A phenylalanine sits in the middle of the site, on a helix that also carries leucines and is studded with arginines, so a binder here meets greasy and positively charged surfaces side by side. The target is a DnaK suppressor-like protein from Desulfuromonas, annotated as partial in length.

Target sequence: MNKSQRQRIKRRIEAQLTCFERQARQGQLSRGDLLRSFRLRSALARVDSESFGRCLRCEQPLNFDLLQNHPERMICGECLNRS

The starting design is a helical minibinder of 86 residues: MEVEEIIDYEELKEFFREFMELLEEMEEEVEDPEDREFLRIMKARAREIYKQVGNPGYVEKYFRENPEAKFDFMGFWRLWKRFLRR

Backbone model:
């Protein structure tokens, strides 16, 4: 949860969003890519806040190694498998 | 900070209506459970705000009391302007 880790994740999110934005300006962003861009923008909006890295349902911390590779994840595996 | 611009309530109402319709379409098409839960949460939040969009004090109070929703809304608002206005 240090500043360096947050900045690394933030830059990775920004790089992916720049790619999606270029595709969108060219008129062809798949619906799946659009949904992923929504999730990444939500993660970017939270990356500098205390809520980043916590599950939206149970508020338990997410694994930081997971967030480095999948910064768009906002719901833990247990909540996804529960109803 | 770009969040201090004046909110046009007519544009905001149009945005929420169109955005809720888009989320509804995506929810019916998507099978991945993480994507479906994200869409369900965003749709519920957008619907709650849409009911009160004519009351500007409510929207500001809602975001103050629900900071996670504030971050989601600001992110979606910017995404809407950049991707969906073509």
């Amino acid at each position: 949860m240090n500043k360096s880790q947050r900045q690394r994740i933030k830059r990775r999110i920004e790089a992916q969003l720049t790619c999606f934005e270029r595709q969108a300006r060219q008129g062809q962003l798949s619906r799946g890519d659009l949904l992923r861009s929504f999730r990444l923008r939500s993660a970017l909006a939270r990356v500098d806040s205390e809520s980043f890295g916590r599950c939206l349902r149970c508020e338990q911390p997410l694994n930081f190694d997971l967030l480095q590779n999948h910064p768009e994840r906002m719901i833990c595996g247990e909540c996804l498998n529960r109803s | 900070m770009e969040v201090e611009e004046i909110i046009d309530y007519e544009e905001l109402k149009e945005f929420f209506r169109e955005f809720m319709e888009l989320l509804e379409e995506m929810e019916e098409e998507v099978e991945d459970p993480e994507d479906r839960e994200f869409l369900r949460i965003m749709k519920a939040r957008a619907r709650e705000i849409y009911k009160q969009v004519g009351n500007p004090g409510y929207v500001e109070k809602y975001f103050r009391e629900n900071p996670e929703a504030k971050f989601d809304f600001m992110g979606f608002w910017r995404l809407w302007k950049r991707f969906l206005r073509r």

All structures and effects on binding described here come from computation, not experiment. Each step makes one or more substitutions in the parent sequence, the best design up to that point.

## Step 1: Position 38

We change phenylalanine 38 to tryptophan in the binder's second helix, where the original ring lies against the target's Leu35, Phe38, Arg39, Ser42 and Met74. On this prediction, the substitution would make binding much stronger, and it enters the parent sequence.

Tryptophan keeps the contacts with the target's Leu35, Phe38 and Arg39, while the binder's Glu34 gains a hydrogen bond to the backbone of target Ile75. The broader ring probably fills this space better.

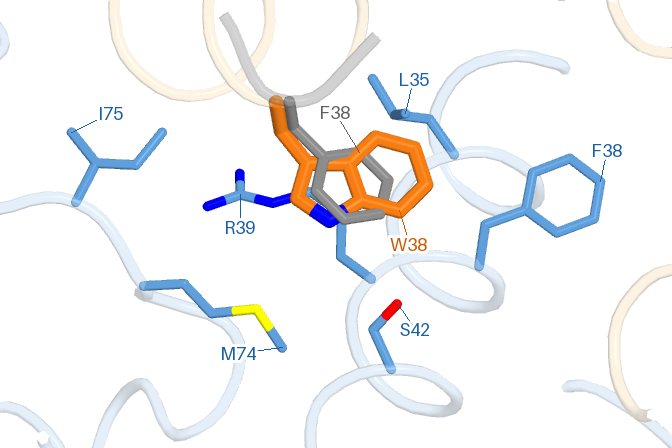
Phenylalanine 38 to tryptophan beside target Leu35, Phe38 and Arg39, with the old side chain gray, the new one orange and target residues blue. These views use one predicted model apiece and draw its polar contacts as dashes; the description keeps to bonds found in a majority of the models.

## Step 2: Positions 19 and 37

We change phenylalanine 19 to threonine and glutamate 37 to threonine. The first, in helix 1, rests on the target's Phe38; the second touches its Ile75 and forms a salt bridge with its Arg57. Relative to the parent sequence, the pair greatly weakens the predicted association.

No reliable bound arrangement emerges. Losing either the aromatic contact or the charge pair could be responsible.

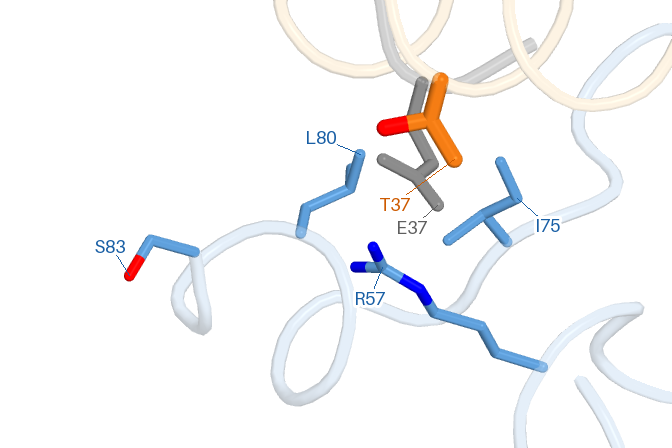
Glutamate 37 to threonine, with target Arg57 and Ile75.

## Step 3: Positions 19 and 79

We change phenylalanine 19 to methionine and, in helix 4, leucine 79 to valine. Both original residues contact the target's Phe38. Owing to these substitutions, the modelled complex weakens sharply.

The binder's Met19 finds no lasting partner, and its Val79 only grazes target Arg41. Withdrawing both side chains from the target's central ring is the likely cost.

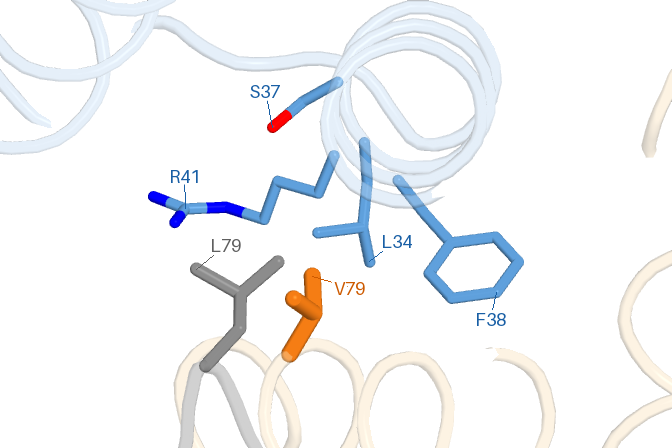
Leucine 79 to valine, with target Phe38 and Arg41.

## Step 4: Position 68

We change glutamate 68 to isoleucine in helix 4. The glutamate leans on the target's Arg46 and hydrogen-bonds to its Ser49 and Ser51. The prediction is that this would make binding weaker.

Isoleucine still reaches target Arg46, but its hydrocarbon side chain cannot form hydrogen bonds, which probably suits this polar edge poorly.

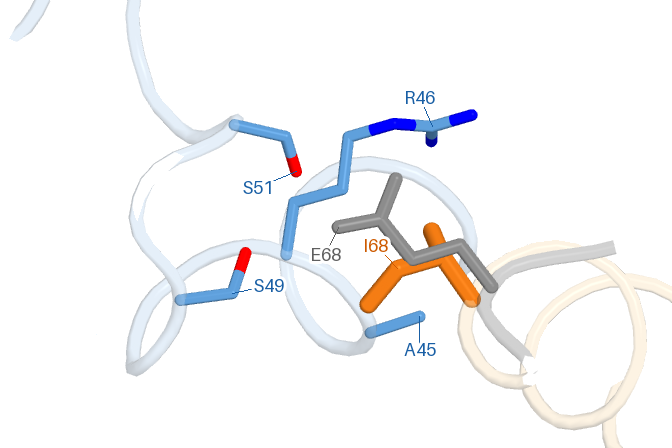
Glutamate 68 to isoleucine, with target Arg46, Ser49 and Ser51.

## Step 5: Positions 33, 79 and 83

We change proline 33 to glutamate, leucine 79 to phenylalanine and phenylalanine 83 to tyrosine. The proline skims the target's Leu80, the leucine meets its Phe38, and the phenylalanine covers its Ala24. Compared with the parent sequence, the trio strengthens the predicted association, and all three are carried forward.

The binder's Phe79 spreads over target Ala24, Leu29 and Leu34, while its Tyr83 hydrogen-bonds to target Glu21 and packs against Ala24 and Arg25. Glu33 remains marginal. Fuller coverage by the rings is a plausible explanation, though no substitution can be credited alone.

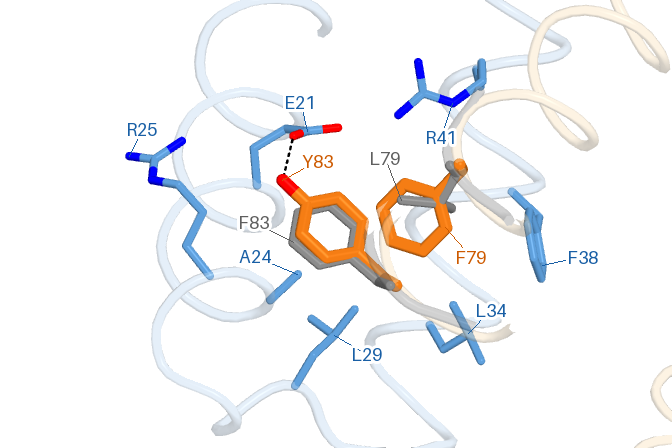
Leucine 79 to phenylalanine and phenylalanine 83 to tyrosine, with target Glu21, Ala24, Leu29 and Leu34.

## Step 6: Positions 29, 39 and 83

We change glutamate 29 to tryptophan, leucine 39 to phenylalanine and tyrosine 83 to lysine. These contact, respectively, the target's Arg31, its Leu35 and the patch around its Glu21. With these substitutions, the computed complex weakens greatly.

The binder's Trp29 packs against target Arg31 without the former salt bridge, Phe39 stays on target Leu35, and Lys83 makes no persistent contact. The binder's Phe19 and Leu22 also leave target Phe38, suggesting a disturbance that spreads into the center.

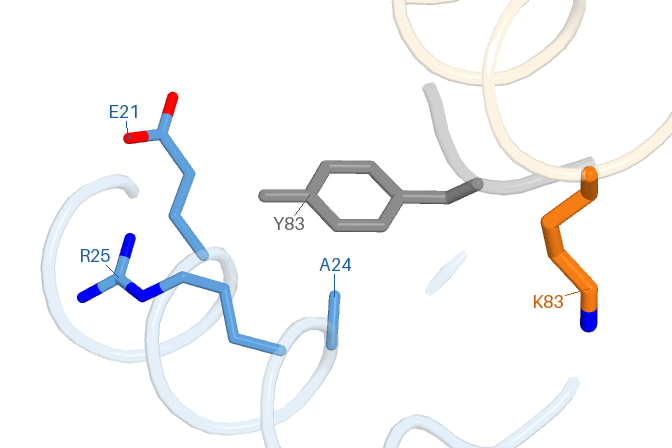
Tyrosine 83 to lysine, with target Glu21, Ala24 and Arg25.

## Step 7: Position 34

We change glutamate 34 to aspartate in helix 2. The glutamate forms salt bridges with the target's Arg39 and Arg73 and touches its Leu80. By this prediction, the substitution would make binding stronger, so it joins the parent sequence.

Aspartate keeps both salt bridges and adds hydrogen bonds to the backbone of target Met74 and Ile75. Being one carbon shorter, it seems to place the same charge more snugly against this loop.

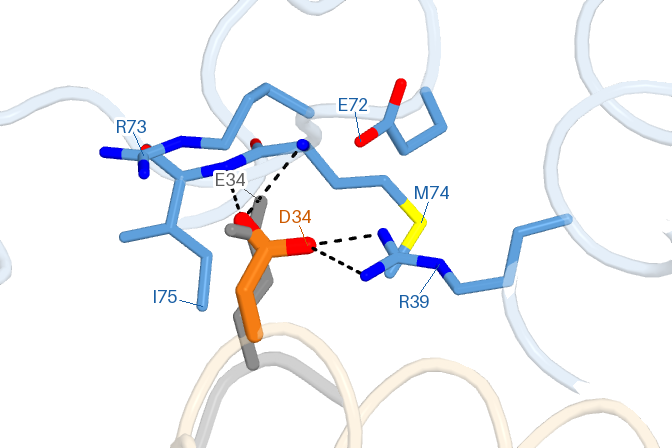
Glutamate 34 to aspartate near target Arg39, Arg73, Met74 and Ile75, with the old binder superimposed on the new pose.

## Step 8: Positions 72 and 76

We change aspartate 72 to glutamate and phenylalanine 76 to isoleucine, both in helix 4. The aspartate hydrogen-bonds to the target's Ser42 and pairs with its Arg46; the phenylalanine rests on its Phe38. Relative to the parent sequence, these substitutions strengthen the modelled association, and both are kept.

The binder's Glu72 preserves the polar bonds and adds packing against target Ser42 and Ala45, while its Ile76 contacts target Phe38 and Arg41. The helix may sit more comfortably, through either change or both.

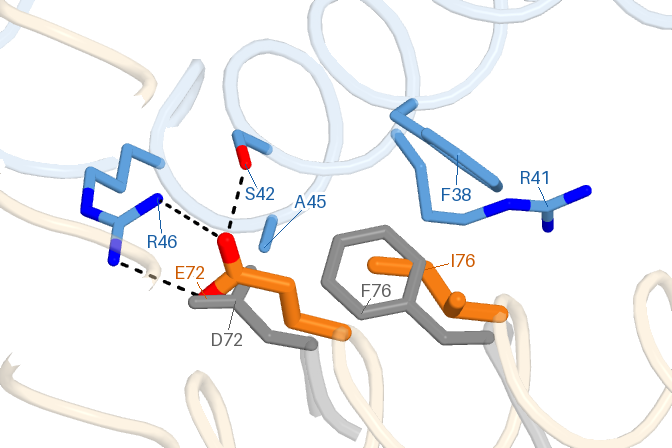
Aspartate 72 to glutamate and phenylalanine 76 to isoleucine, with target Phe38, Arg41, Ser42 and Arg46.

## Step 9: Positions 26, 37 and 75

We change methionine 26 to phenylalanine, glutamate 37 to leucine and glycine 75 to serine. The methionine touches the target's Leu34 and Leu35, the glutamate its Leu56, Met74 and Ile75, and the glycine is just within reach of its Arg41. The modelled complex holds about as before, and the parent sequence stands.

The binder's Phe26 additionally reaches target Arg31 and Phe38, and Ser75 hydrogen-bonds to target Arg41, but Leu37 loses target Leu56. Gains and losses may cancel.

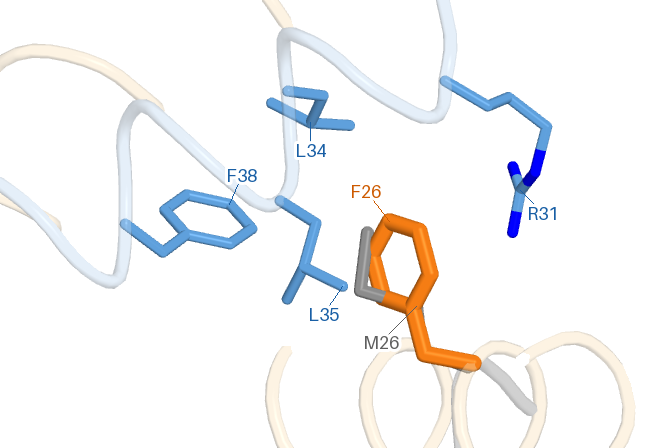
Methionine 26 to phenylalanine, with target Arg31, Leu34, Leu35 and Phe38.

## Step 10: Positions 65 and 83

We change glutamate 65 to lysine and tyrosine 83 to histidine. The glutamate, in helix 3, has no regular target partner; the tyrosine now touches only target Ala24. On this prediction, the pair would make binding essentially no different, and neither is kept.

The binder's Lys65 stays clear of the target, while His83 packs against target Ala24 and Arg25 and hydrogen-bonds to Glu21. One polar ring apparently substitutes for another.

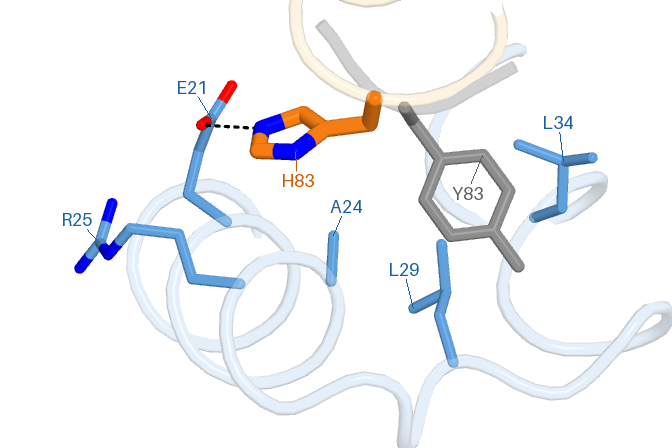
Tyrosine 83 to histidine, with target Glu21, Ala24 and Arg25.

## Step 11: Position 83

We change tyrosine 83 to histidine alone, again replacing the ring on target Ala24. Against the parent sequence, this hardly alters the predicted association, so tyrosine stays.

Histidine again bonds to target Glu21, as does the binder's Arg82 through a salt bridge. Extra polar contacts at the rim may earn little because water competes for them.

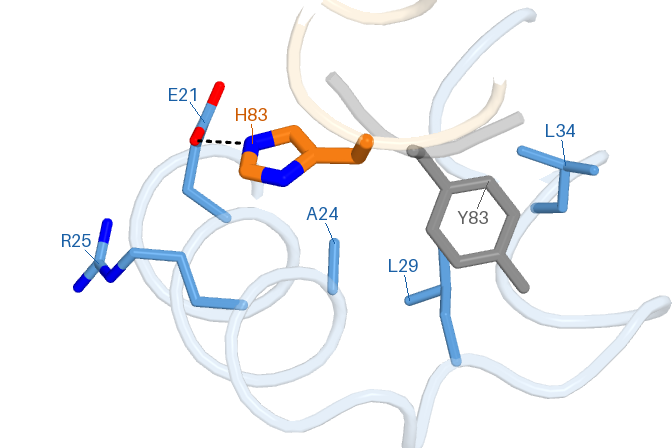
Tyrosine 83 to histidine on its own, with target Glu21, Ala24 and Arg25.

## Step 12: Position 30

We change valine 30 to serine in a binder loop that brushes the target's Leu35. The computed complex stays much as it was, and valine is retained.

Serine makes the same glancing contact, so this position probably contributes little.

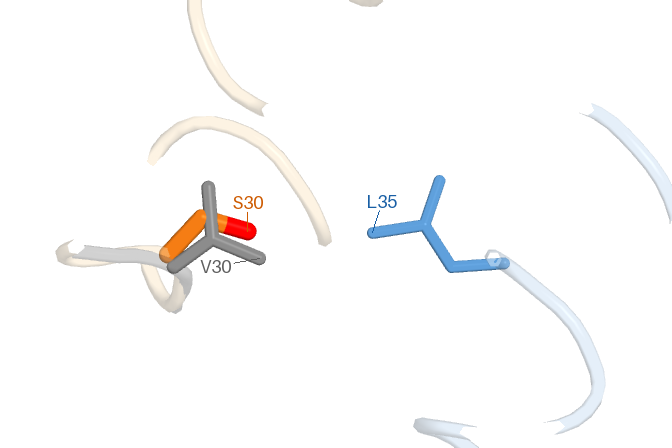
Valine 30 to serine, with target Leu35.

## Step 13: Positions 25 and 29

We change glutamate 25 to tyrosine and glutamate 29 to glutamine in helix 1. Both glutamates form salt bridges with the target's Arg31. This would leave predicted binding about the same, so the parent sequence is unchanged.

The binder's Tyr25 packs against target Arg31 and hydrogen-bonds to it, while Gln29 disengages. Either the ring compensates or these salt bridges matter little.

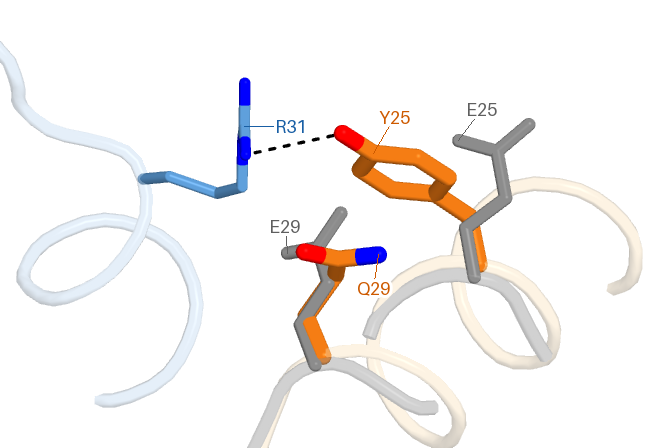
Glutamate 25 to tyrosine and glutamate 29 to glutamine, with target Arg31.

## Step 14: Positions 39 and 71

We change leucine 39 to histidine and phenylalanine 71 to lysine. The leucine sits on the target's Leu35, and the phenylalanine, in helix 4, on its Leu44 and Ala45. Relative to the parent sequence, the pair greatly weakens the modelled association.

The binder's His39 scarcely reaches target Leu35, and Lys71 keeps only target Ala45. Both put polar groups against hydrophobic surface, and lysine brings positive charge to an arginine-rich helix, so each may contribute.

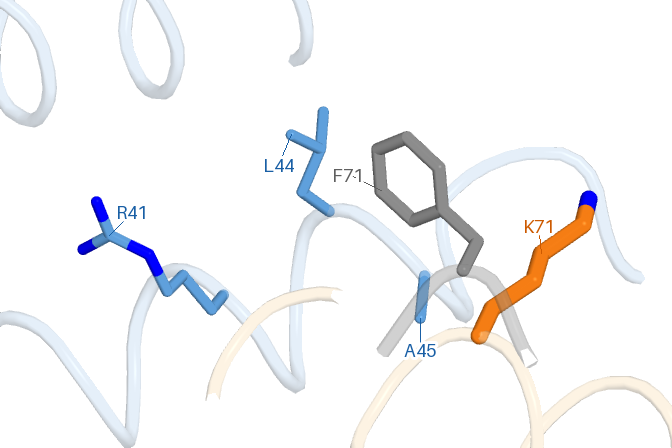
Phenylalanine 71 to lysine, with target Arg41, Leu44 and Ala45.

## Step 15: Position 41

We change isoleucine 41 to arginine in helix 2, where it lightly touches the target's Leu56. The predicted complex holds about as before, and isoleucine remains.

Arginine packs against target Leu56, perhaps using its hydrocarbon stem while leaving its charge in water.

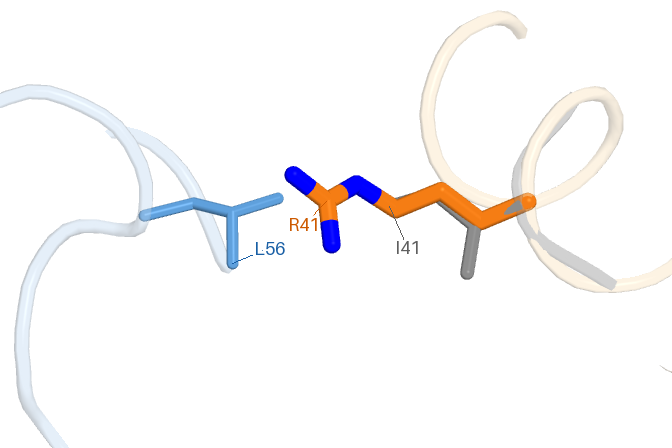
Isoleucine 41 to arginine, with target Leu56.

## Step 16: Positions 38 and 71

We change tryptophan 38 to tyrosine and phenylalanine 71 to glycine. The tryptophan now contacts the target's Leu35, Phe38, Arg39 and Met74 and hydrogen-bonds to its Ser42; the phenylalanine covers its Leu44 and Ala45. On this prediction, the substitutions would make binding weaker.

The binder's Tyr38 keeps those contacts and adds a hydrogen bond to the backbone of target Phe38, whereas Gly71 loses its hold. The missing ring is the likelier cause.

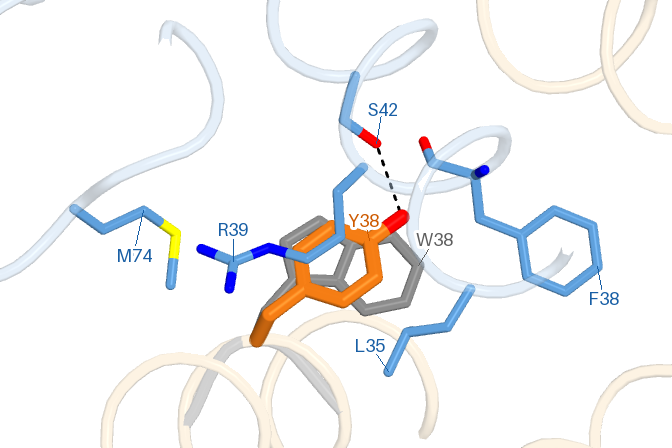
Tryptophan 38 to tyrosine, with target Leu35, Phe38, Arg39, Ser42 and Met74.

## Step 17: Positions 71 and 85

We change phenylalanine 71 to glycine and arginine 85 to lysine. The ring rests on target Leu44 and Ala45, while the arginine, in the binder's tail, has no consistent partner. Compared with the parent sequence, the predicted association weakens.

The binder's Lys85 is equally detached, and Gly71 only skims target Ala45. Glycine is again the probable cause, since it uncovers hydrophobic surface and tends to destabilize helices.

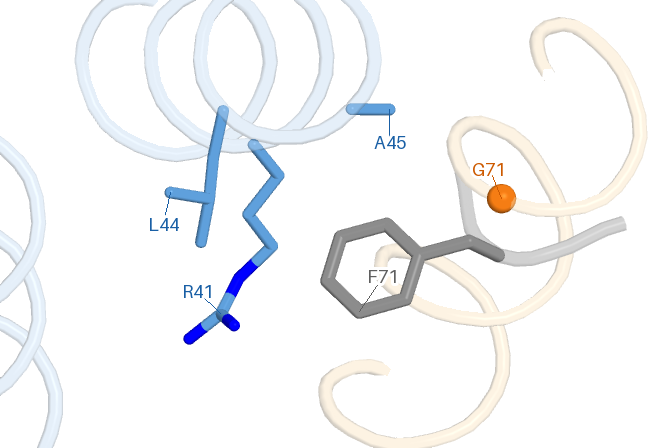
Phenylalanine 71 to glycine, with target Leu44 and Ala45.

## Step 18: Positions 37 and 72

We change glutamate 37 to aspartate and glutamate 72 to arginine. The first lies against the target's Leu56, Met74 and Ile75; the second touches its Ala45 and bonds to its Ser42 and Arg46. Owing to these substitutions, the modelled complex weakens.

The binder's Asp37 gains a salt bridge with target Arg57 but loses some packing. Its Arg72 forfeits both polar bonds, and its Trp38 no longer hydrogen-bonds to target Ser42. Reversing the charge beside target Arg46 is a likely, though not isolated, cause.

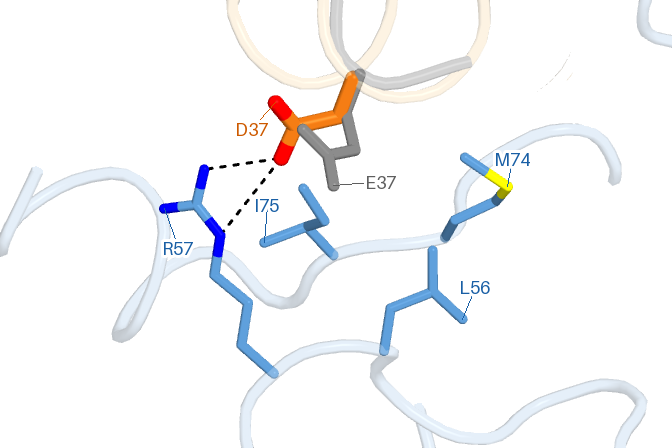
Glutamate 37 to aspartate, with target Leu56, Arg57, Met74 and Ile75.

## What this target wants from a binder

The best design is the parent sequence from step 8, carrying Glu33, Asp34, Trp38, Glu72, Ile76, Phe79 and Tyr83. It has a confidently modelled interface and is predicted to bind far better than the starting design.

Final sequence: MEVEEIIDYEELKEFFREFMELLEEMEEEVEDEDDREWLRIMKARAREIYKQVGNPGYVEKYFRENPEAKFEFMGIWRFWKRYLRR

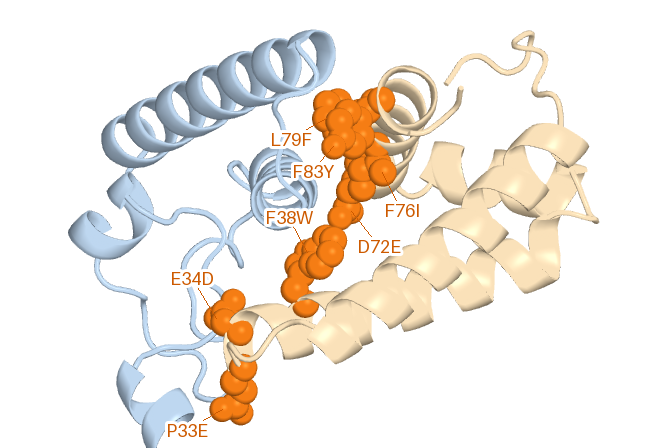
The final complex, with the target pale blue, the binder pale orange and side chains that differ from the start as orange spheres.

The predictions favor a hydrophobic enclosure around the target's Phe38, led by the binder's Trp38 and completed by its Phe19, Leu22, Ile76 and Trp80. They favor further nonpolar cover on either side: the binder's Leu39 on target Leu35, Phe71 on target Leu44 and Ala45, and Phe79 on target Ala24 and Leu29.

Around this core, they favor well-placed acids. The binder's Asp34 engages target Arg39, Arg73 and the neighboring backbone, its Glu72 joins target Ser42 and Arg46, and position 68 does better with glutamate than isoleucine. Binder positions 25, 29, 30, 41 and 65 appear more tolerant, and 83 accepts tyrosine or histidine.

The predictions disfavor designs that strip the rings from binder positions 19 or 71, put positive charge at 71, 72 or 83, or replace Leu39, although these warnings rest on combined substitutions. Additional contacts alone do not guarantee a predicted gain.